# Swapping side chains on an isochorismatase minibinder

The target was isochorismatase.

Target sequence: MPGHGALFSHTRDNKPPLSSQDKARVEQAVWAASKRWKEGFNDGKAKQCAEAYEKNAEMIATPFGRYIGTAAIQSFWQNLIDQGFSDVKYIEPEIEVISAKAAIIKSKWSMNKAQGIITKELWVIQEDGTAKLRIDLFEAIADKN

Starting binder: MSDSAAKGALNISLMIEALRAAQERGNRRRVIRYLRRKFGDEEDRVRFFEEFRRENGPDASGEDLYRFIMRKIDE

Backbone model:
């Protein structure tokens, strides 16, 4: 029995729109994973930071380097923590759910000793329903006036 | 036991100081562009810092790093 609700969740455009349920589910999983990453960083736990990434994730931390895989990524975050960086915050984050399995975050970020921009965090929903980073592109110290 | 790039731990604090120096002088974009090219290859990054340390010593400042980078850009 096609219901009234099918009209809003079943469009005939070039591609079907995401259901509001899918969008909310993806956003919730992504924000939860992002929160766990920030907690790890701010608690000085690089291993917890690395757990937010897919096994073969690519991180480009401009201008520091390119890091492939969780071992290299963990080492980067551990090094930053060891050098006294803390208090990471996202400033005016924007999230775009691009499919039932993926979202992109862009944001400014700040830490106690640095600031910058996140140009792309590609978060991907895993088989267990959690989100992990596949691509993480960010830059230290954004341009200012 | 990991034998990754962690053994040559990058001095992030020093680099942030250099980026701040660059920003104060209006050269941030030039420095970022250079470092992005240079640090795309880990071996190039390692050699870059080996040369920096050789010329500037173990106690070099972010200002020293900024000036070293600008010299490399201008060569």
């Amino acid at each position: 029995m096609p219901g009234h609700g099918a009209l809003f969740s079943h469009t005939r455009d070039n591609k079907p729109p995401l259901s509001s349920q899918d969008k909310a589910r993806v956003e919730q999983a992504v924000w939860a994973a992002s929160k766990r990453w920030k907690e790890g960083f701010n608690d000085g736990k690089a291993k917890q930071c690395a757990e937010a990434y897919e096994k073969n994730a690519e991180m480009i931390a401009t201008p520091f380097g390119r890091y492939i895989g969780t071992a290299a990524i963990q080492s980067f975050w551990q090094n930053l923590i060891d050098q006294g960086f803390s208090d990471v915050k996202y400033i005016e984050p924007e999230i775009e759910v691009i499919s039932a399995k993926a979202a992109i975050i862009k944001s400014k970020w700040s830490m106690n000793k640095a600031q910058g921009i996140i140009t792309k965090e590609l978060w991907v929903i895993q088989e267990d329903g959690t989100a992990k980073l596949r691509i993480d592109l960010f830059e230290a110290i954004a341009d200012k006036n | 036991m990991s034998d990754s790039a962690a053994k040559g731990a990058l001095n992030i604090s020093l680099m942030i100081e250099a980026l701040r120096a660059a920003q104060e002088r209006g050269n941030r974009r030039r420095v970022i562009r250079y470092l992005r090219r240079k640090f795309g290859d880990e071996e190039d990054r390692v050699r870059f810092f080996e040369e920096f340390r050789r010329e500037n010593g173990p106690d070099a400042s972010g200002e020293d790093l900024y000036r070293f980078i600008m010299r490399k850009i201008d060569e």

Every structure and every effect on binding here was predicted by computer, not measured.

## Mutant 1

With N11K, S13D, I16L and R20N, predicted recognition of the target deteriorated. D13 formed a salt bridge with the target's K113 but lost the backbone hydrogen bond to Q83. L16 kept only the target's F85, letting go of F64 and A114. The starting binder remained the parent sequence.

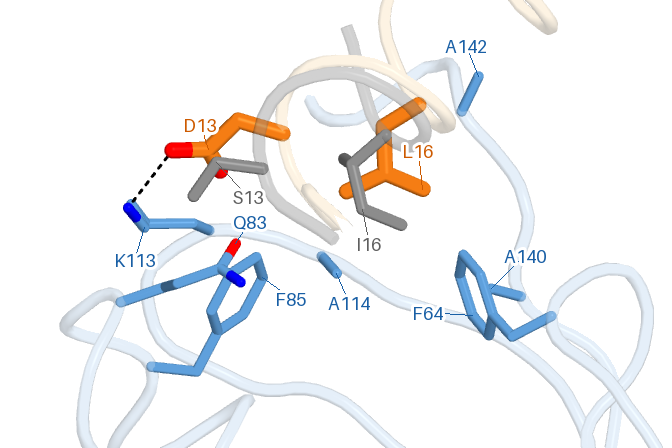
I16L and S13D near the target's F64, Q83, F85 and K113, with old side chains gray, new ones orange and target residues blue. Each close-up shows one of several predicted models, with close polar atoms joined by dashes; some don't hold up in repeat predictions, and the text doesn't count them.

## Mutant 2

The M15I and G40F mutant's affinity probably rose above that of the parent sequence. I15 held the target's F64, while binder F39 took up its lost contact with P63. F40 packed against the target's R66, where glycine had offered no side chain, a plausible source of the gain. Both swaps were carried forward.

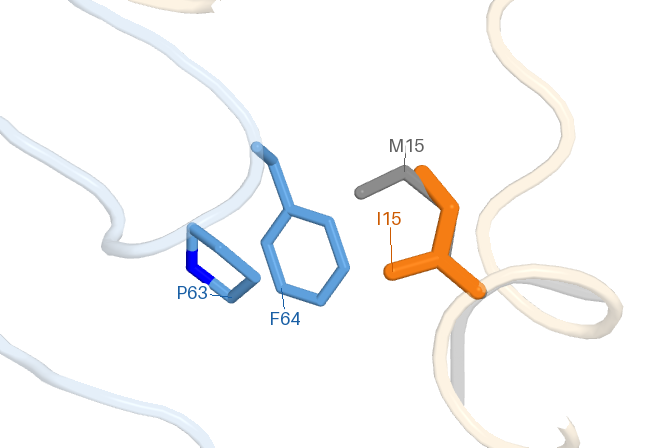
M15I beside the target's P63 and F64.

## Mutant 3

My guess is that N11D and L35I greatly weakened binding. D11, like the asparagine, only grazed the target's Q83. I35 still met the target's P63, but binder I32 lost P63, and F39 lost both P63 and F64. Isoleucine branches nearer the backbone than leucine and may have unsettled its neighbors.

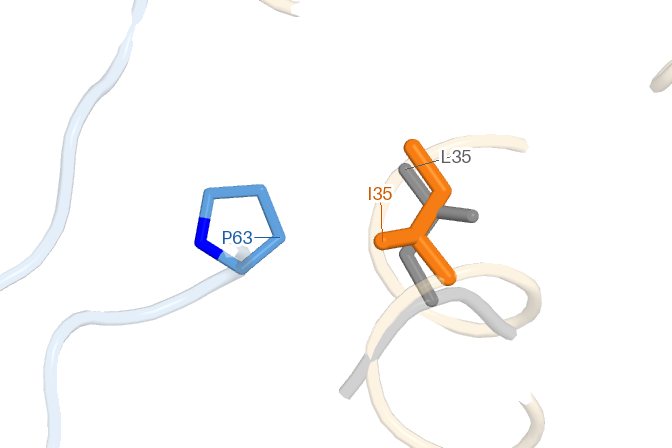
L35I beside the target's P63.

## Mutant 4

S13L, L19F, R28Q and F39Q likely made a much looser binder. F19 reached the target's A140 and I141, but neutral Q28 gave up the salt bridge to E139. Polar Q39 and binder L10 both came away from the target's F64, which perhaps left that greasy ring poorly covered.

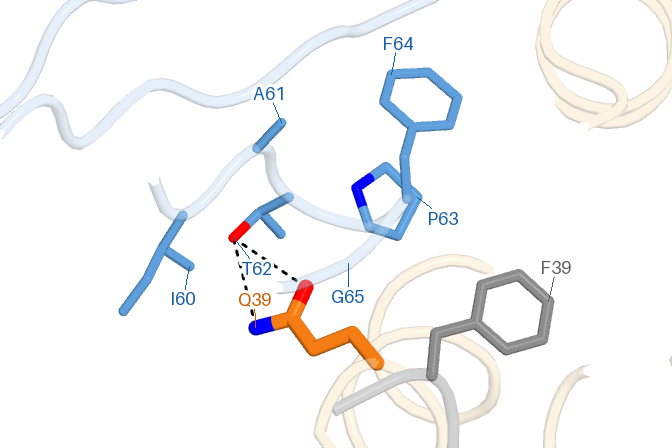
F39Q near the target's P63, F64 and G65.

## Mutant 5

Predicted affinity after A9R, I12Y, I16W and F39Q: sharply reduced. Y12 added the target's F76 and N79, W16 spread to W109, A114 and A140, and Q39 hydrogen-bonded to the G65 backbone. Binder L10 and R45 each lost a hydrogen bond, but the broader packing left the size of the drop unexplained.

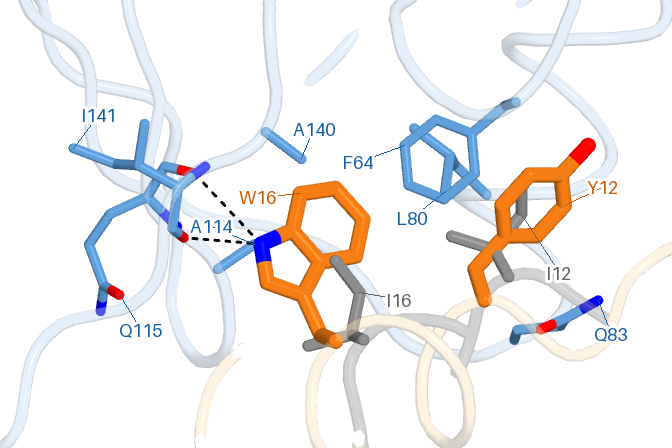
I12Y and I16W among the target's F64, L80, Q83, A114 and I141.

## Mutant 6

With I16L and I32A, affinity was estimated to be close to that of the parent sequence, which stayed in place. L16 kept the target's F64 and F85. A32 merely brushed the target's P63, and binder R28 lost its salt bridge to E139, suggesting that neither contact was essential.

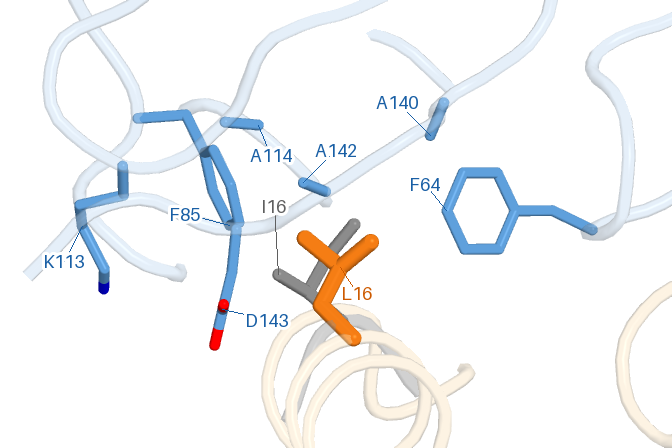
I16L near the target's F64, F85 and D143.

## Mutant 7

When L19A and I32V were made, modelled recognition of the target declined. Both shorter side chains withdrew from the target's P63, and binder R28 again lost E139. Since alanine had just been tolerated at binder position 32, the missing leucine at 19 was the likelier cause.

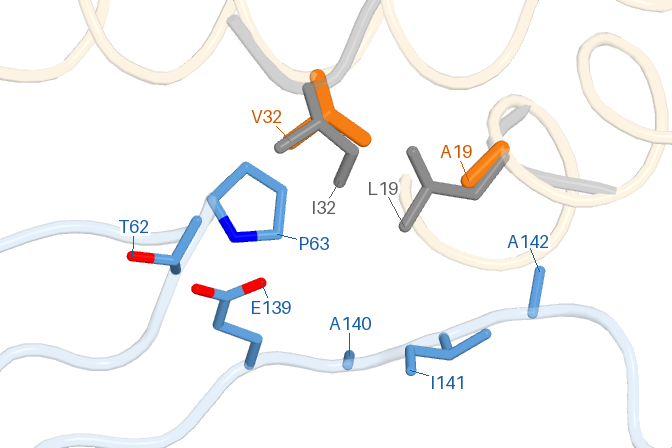
I32V and L19A near the target's T62, P63 and A142.

## Mutant 8

The L10F and F40Y mutant's affinity probably sank far below that of the parent sequence. F10 kept leucine's contacts, and Y40 added a hydrogen bond to the target's R66. However, binder I12, F39 and R45 lost contacts with the target's Q83, P63 and Y67, respectively. The added bulk may have shifted the fit.

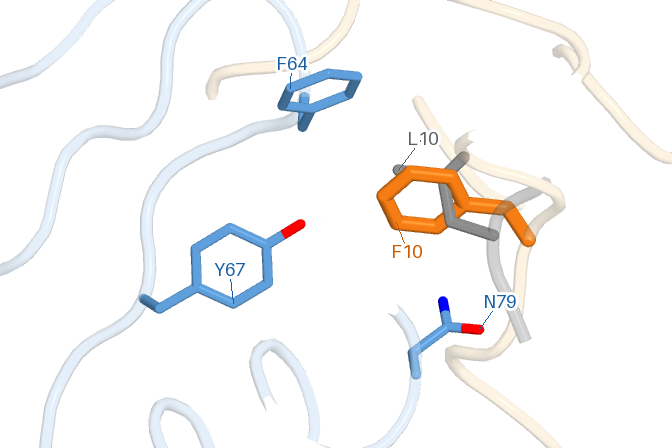
L10F near the target's F64, Y67 and N79.

## Mutant 9

I would guess that I12F, E24F and I32F strengthened binding. F12 kept the target's F64, L80, Q83 and F85 and added F76 and N79, apparently filling this largely hydrophobic pocket better. F32 extended from the target's P63 to T62 and E139, while F24 made no lasting contact. Despite losing two backbone hydrogen bonds and binder R28's salt bridge, this became the parent sequence.

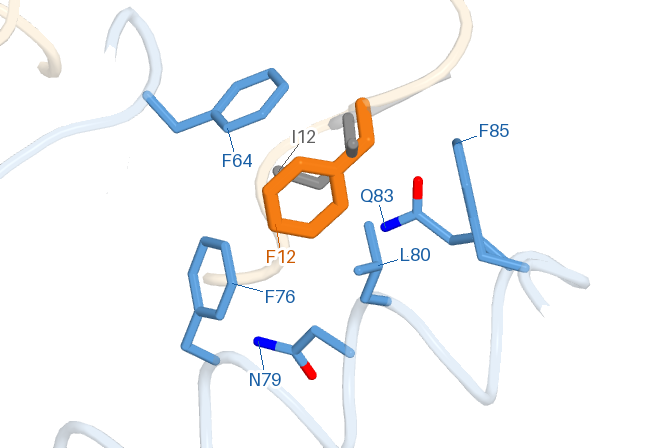
I12F among the target's F64, F76, N79, L80, Q83 and F85.

## Mutant 10

I15A and F39H likely left the binder far looser than the parent sequence. A15 still touched the target's F64, but the more polar H39 held neither P63 nor F64. Binder F12 also lost the target's N79 and Q83, hinting that its seating depended on the nearby hydrophobic packing.

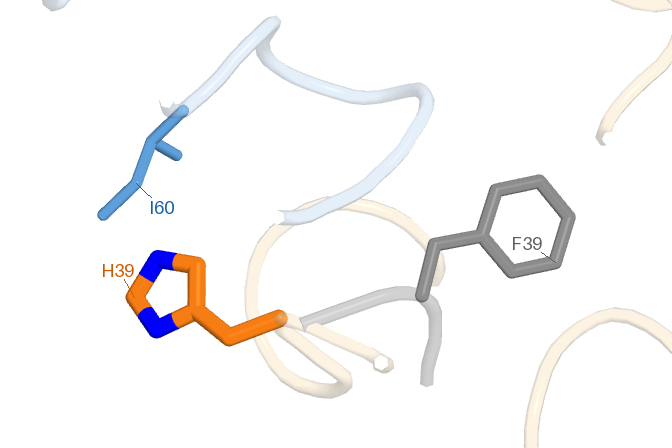
F39H near the target's I60, with the old binder laid onto the new pose.

## Mutant 11

Expected affinity after L19R and R20Q: much lower. R19 left the target's P63 for a salt bridge with D143 and hydrogen bonds to the A140 and I141 backbone. Q20, like the arginine before it, hardly met the target. The new polar links seemingly could not replace leucine's packing and the hydrogen bonds lost by binder S13 and R45.

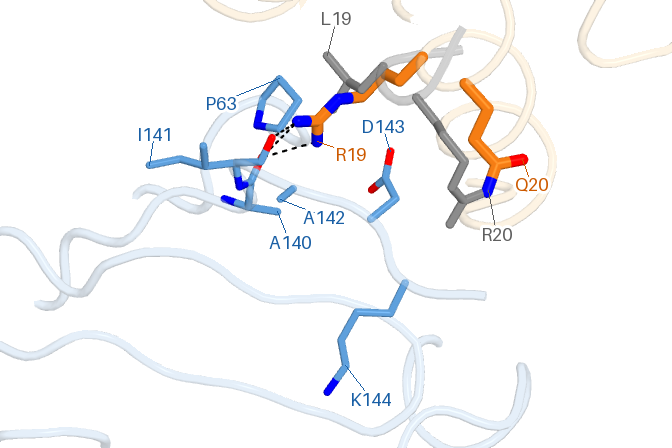
L19R and R20Q near the target's P63, A140, I141 and D143.

## Mutant 12

The L10M and R36M mutant's affinity was estimated to be far below that of the parent sequence. M10 kept leucine's contacts, and M36 spread from the target's T62 to P63 and G65. Binder I16 lost the target's F64 and R45 its hydrogen bond to Y67, modest changes that did not fully explain the fall.

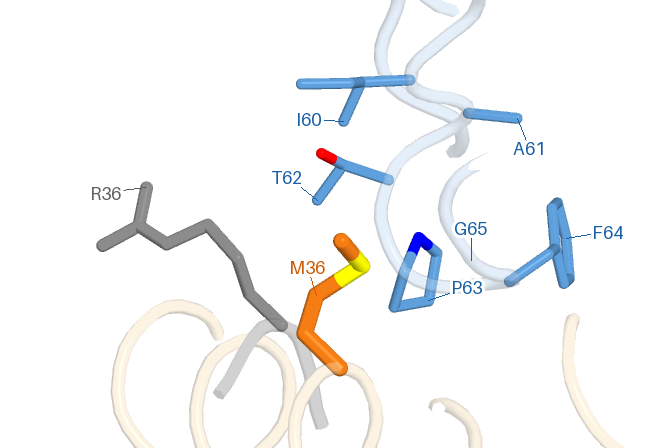
R36M beside the target's T62, P63 and G65.

## Mutant 13

With F32V, R36S, F39L and E50R, predicted recognition improved. The smaller V32 and S36 only skimmed the target's T62 and P63, L39 kept F64, and R50 had no steady partner. Binder R45 lost its hydrogen bonds, but R28 regained the target's E139, bonded to the A140 backbone and packed against I141. Trimming the helix may have let R28 settle there. All four swaps entered the parent sequence.

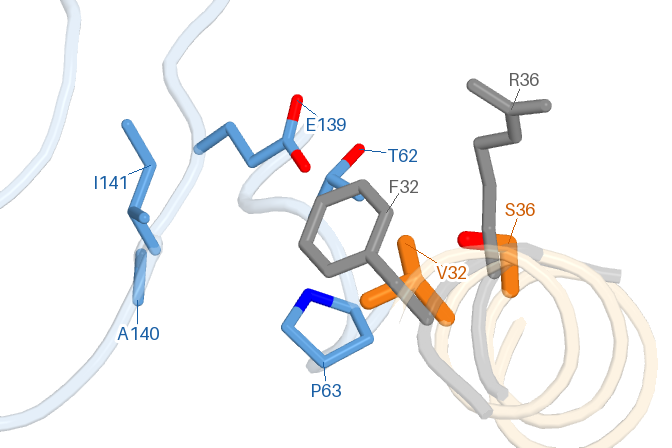
F32V and R36S near the target's T62, P63 and E139.

## Mutant 14

With L10K, F12R and L39V, affinity probably fell far below that of the parent sequence, and no reliable bound arrangement emerged. All three original side chains had rested against the target's F64. Putting two positive charges on that hydrophobic patch was plausibly costly, though the new contacts could not be judged.

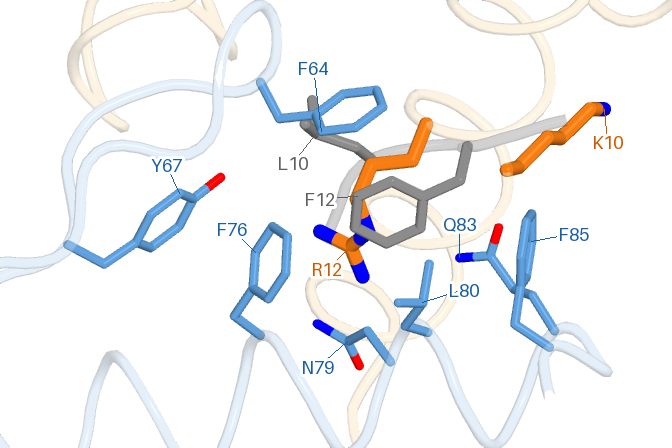
F12R and L10K near the target's F64, F76 and F85, with the mutant laid onto the earlier design's pose.

## Mutant 15

My guess is that I16M and R45M weakened binding severely. M16 left the target's F64 and F85 for A140, A142 and D143, and M45 lost Y67. The target's R66 also lost its backbone hydrogen bonding with binder F40 and its salt bridge with D41, so two separate areas appeared to loosen.

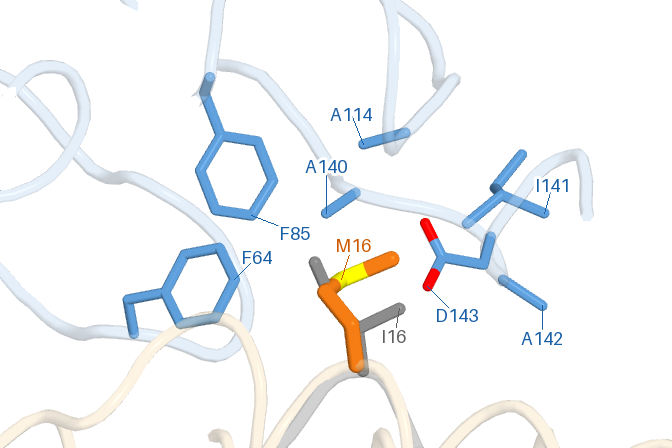
I16M near the target's F64, F85, A140, A142 and D143.

## Mutant 16

R20Y and R45N likely made the binder looser. Y20 gained packing against the target's A142, but the short N45 lost Y67. The same links from binder F40 and D41 to the target's R66 vanished again, suggesting that R45 helped hold that stretch in place.

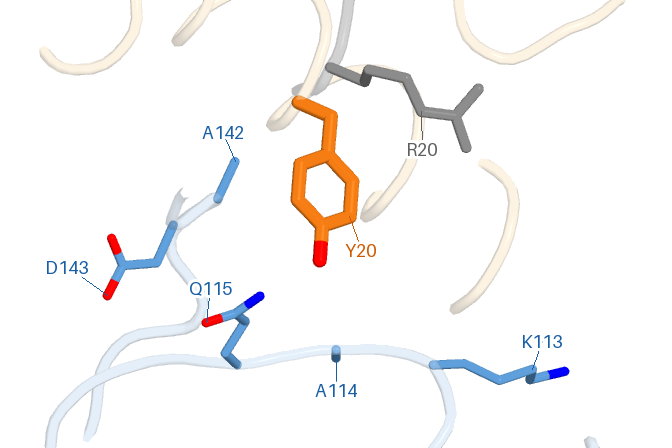
R20Y near the target's A142 and D143.

## Mutant 17

Computed affinity after A9W, L10R, I15F and Q23K: greatly reduced. W9 and K23 stayed at the fringe, and F15 kept the target's F64. R10 traded the target's F64 for N79, so the loss of leucine's nonpolar cover was one possible cause.

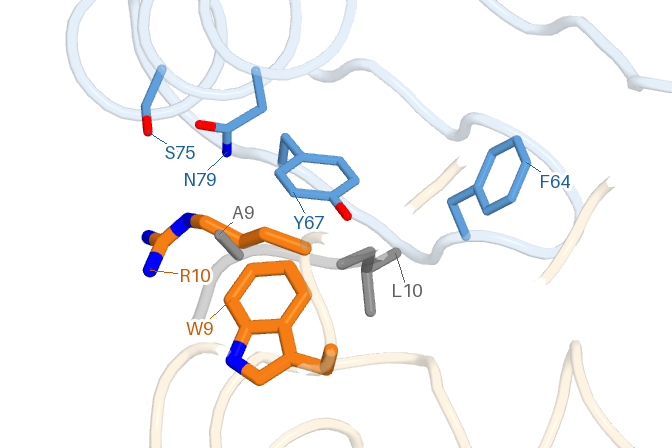
L10R and A9W near the target's F64, Y67 and N79.

## Mutant 18

With F12H, L35M, L39P and R45K, affinity was estimated to be far lower than that of the parent sequence. H12 stayed in the pocket and added a hydrogen bond to the target's Q83, but M35 scarcely reached P63 and K45 left Y67. P39 lost the target's F64, and binder F40 lost R66, perhaps because proline distorted their helix.

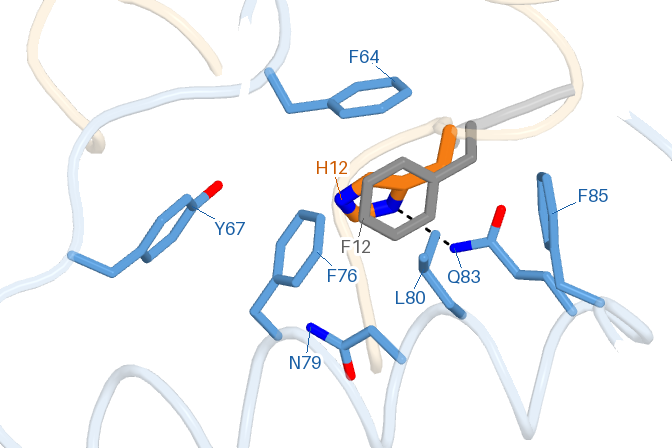
F12H among the target's F64, F76, L80, Q83 and F85.

## What this target wants

The best design was mutant 13, predicted to bind far better than the start. It carried I12F, M15I, E24F, I32V, R36S, F39L, G40F and E50R.

Final binder: MSDSAAKGALNFSLIIEALRAAQFRGNRRRVVRYLSRKLFDEEDRVRFFREFRRENGPDASGEDLYRFIMRKIDE

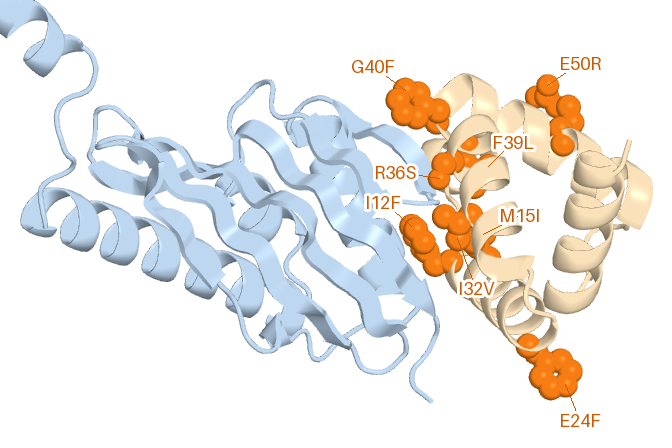
The final complex, with the target pale blue, the binder pale orange and side chains that differ from the start as orange spheres.

Every swap came with others, so the lessons for single positions are inferences. The predictions favor hydrophobic cover for the target's F64: leucine at binder position 10, isoleucine at 15 and 16, leucine or phenylalanine at 39, and phenylalanine at 12, reaching into the pocket of F76, L80 and F85. They also favor leucines at binder positions 19 and 35 against the target's P63.

Around that core, the preferred arrangement put binder F40 and D41 on the target's R66, and binder R45 on Y67. Binder R28 paired with the target's E139, though that bridge could be spared, and positions 32 and 36 could be small.

The predictions argue against polar or charged side chains at binder positions 10, 12, 19 and 39, proline in the helix at 39, and replacing R45. Extra hydrogen bonds and salt bridges did not rescue mutants that gave up hydrophobic packing on the target's P63 and F64.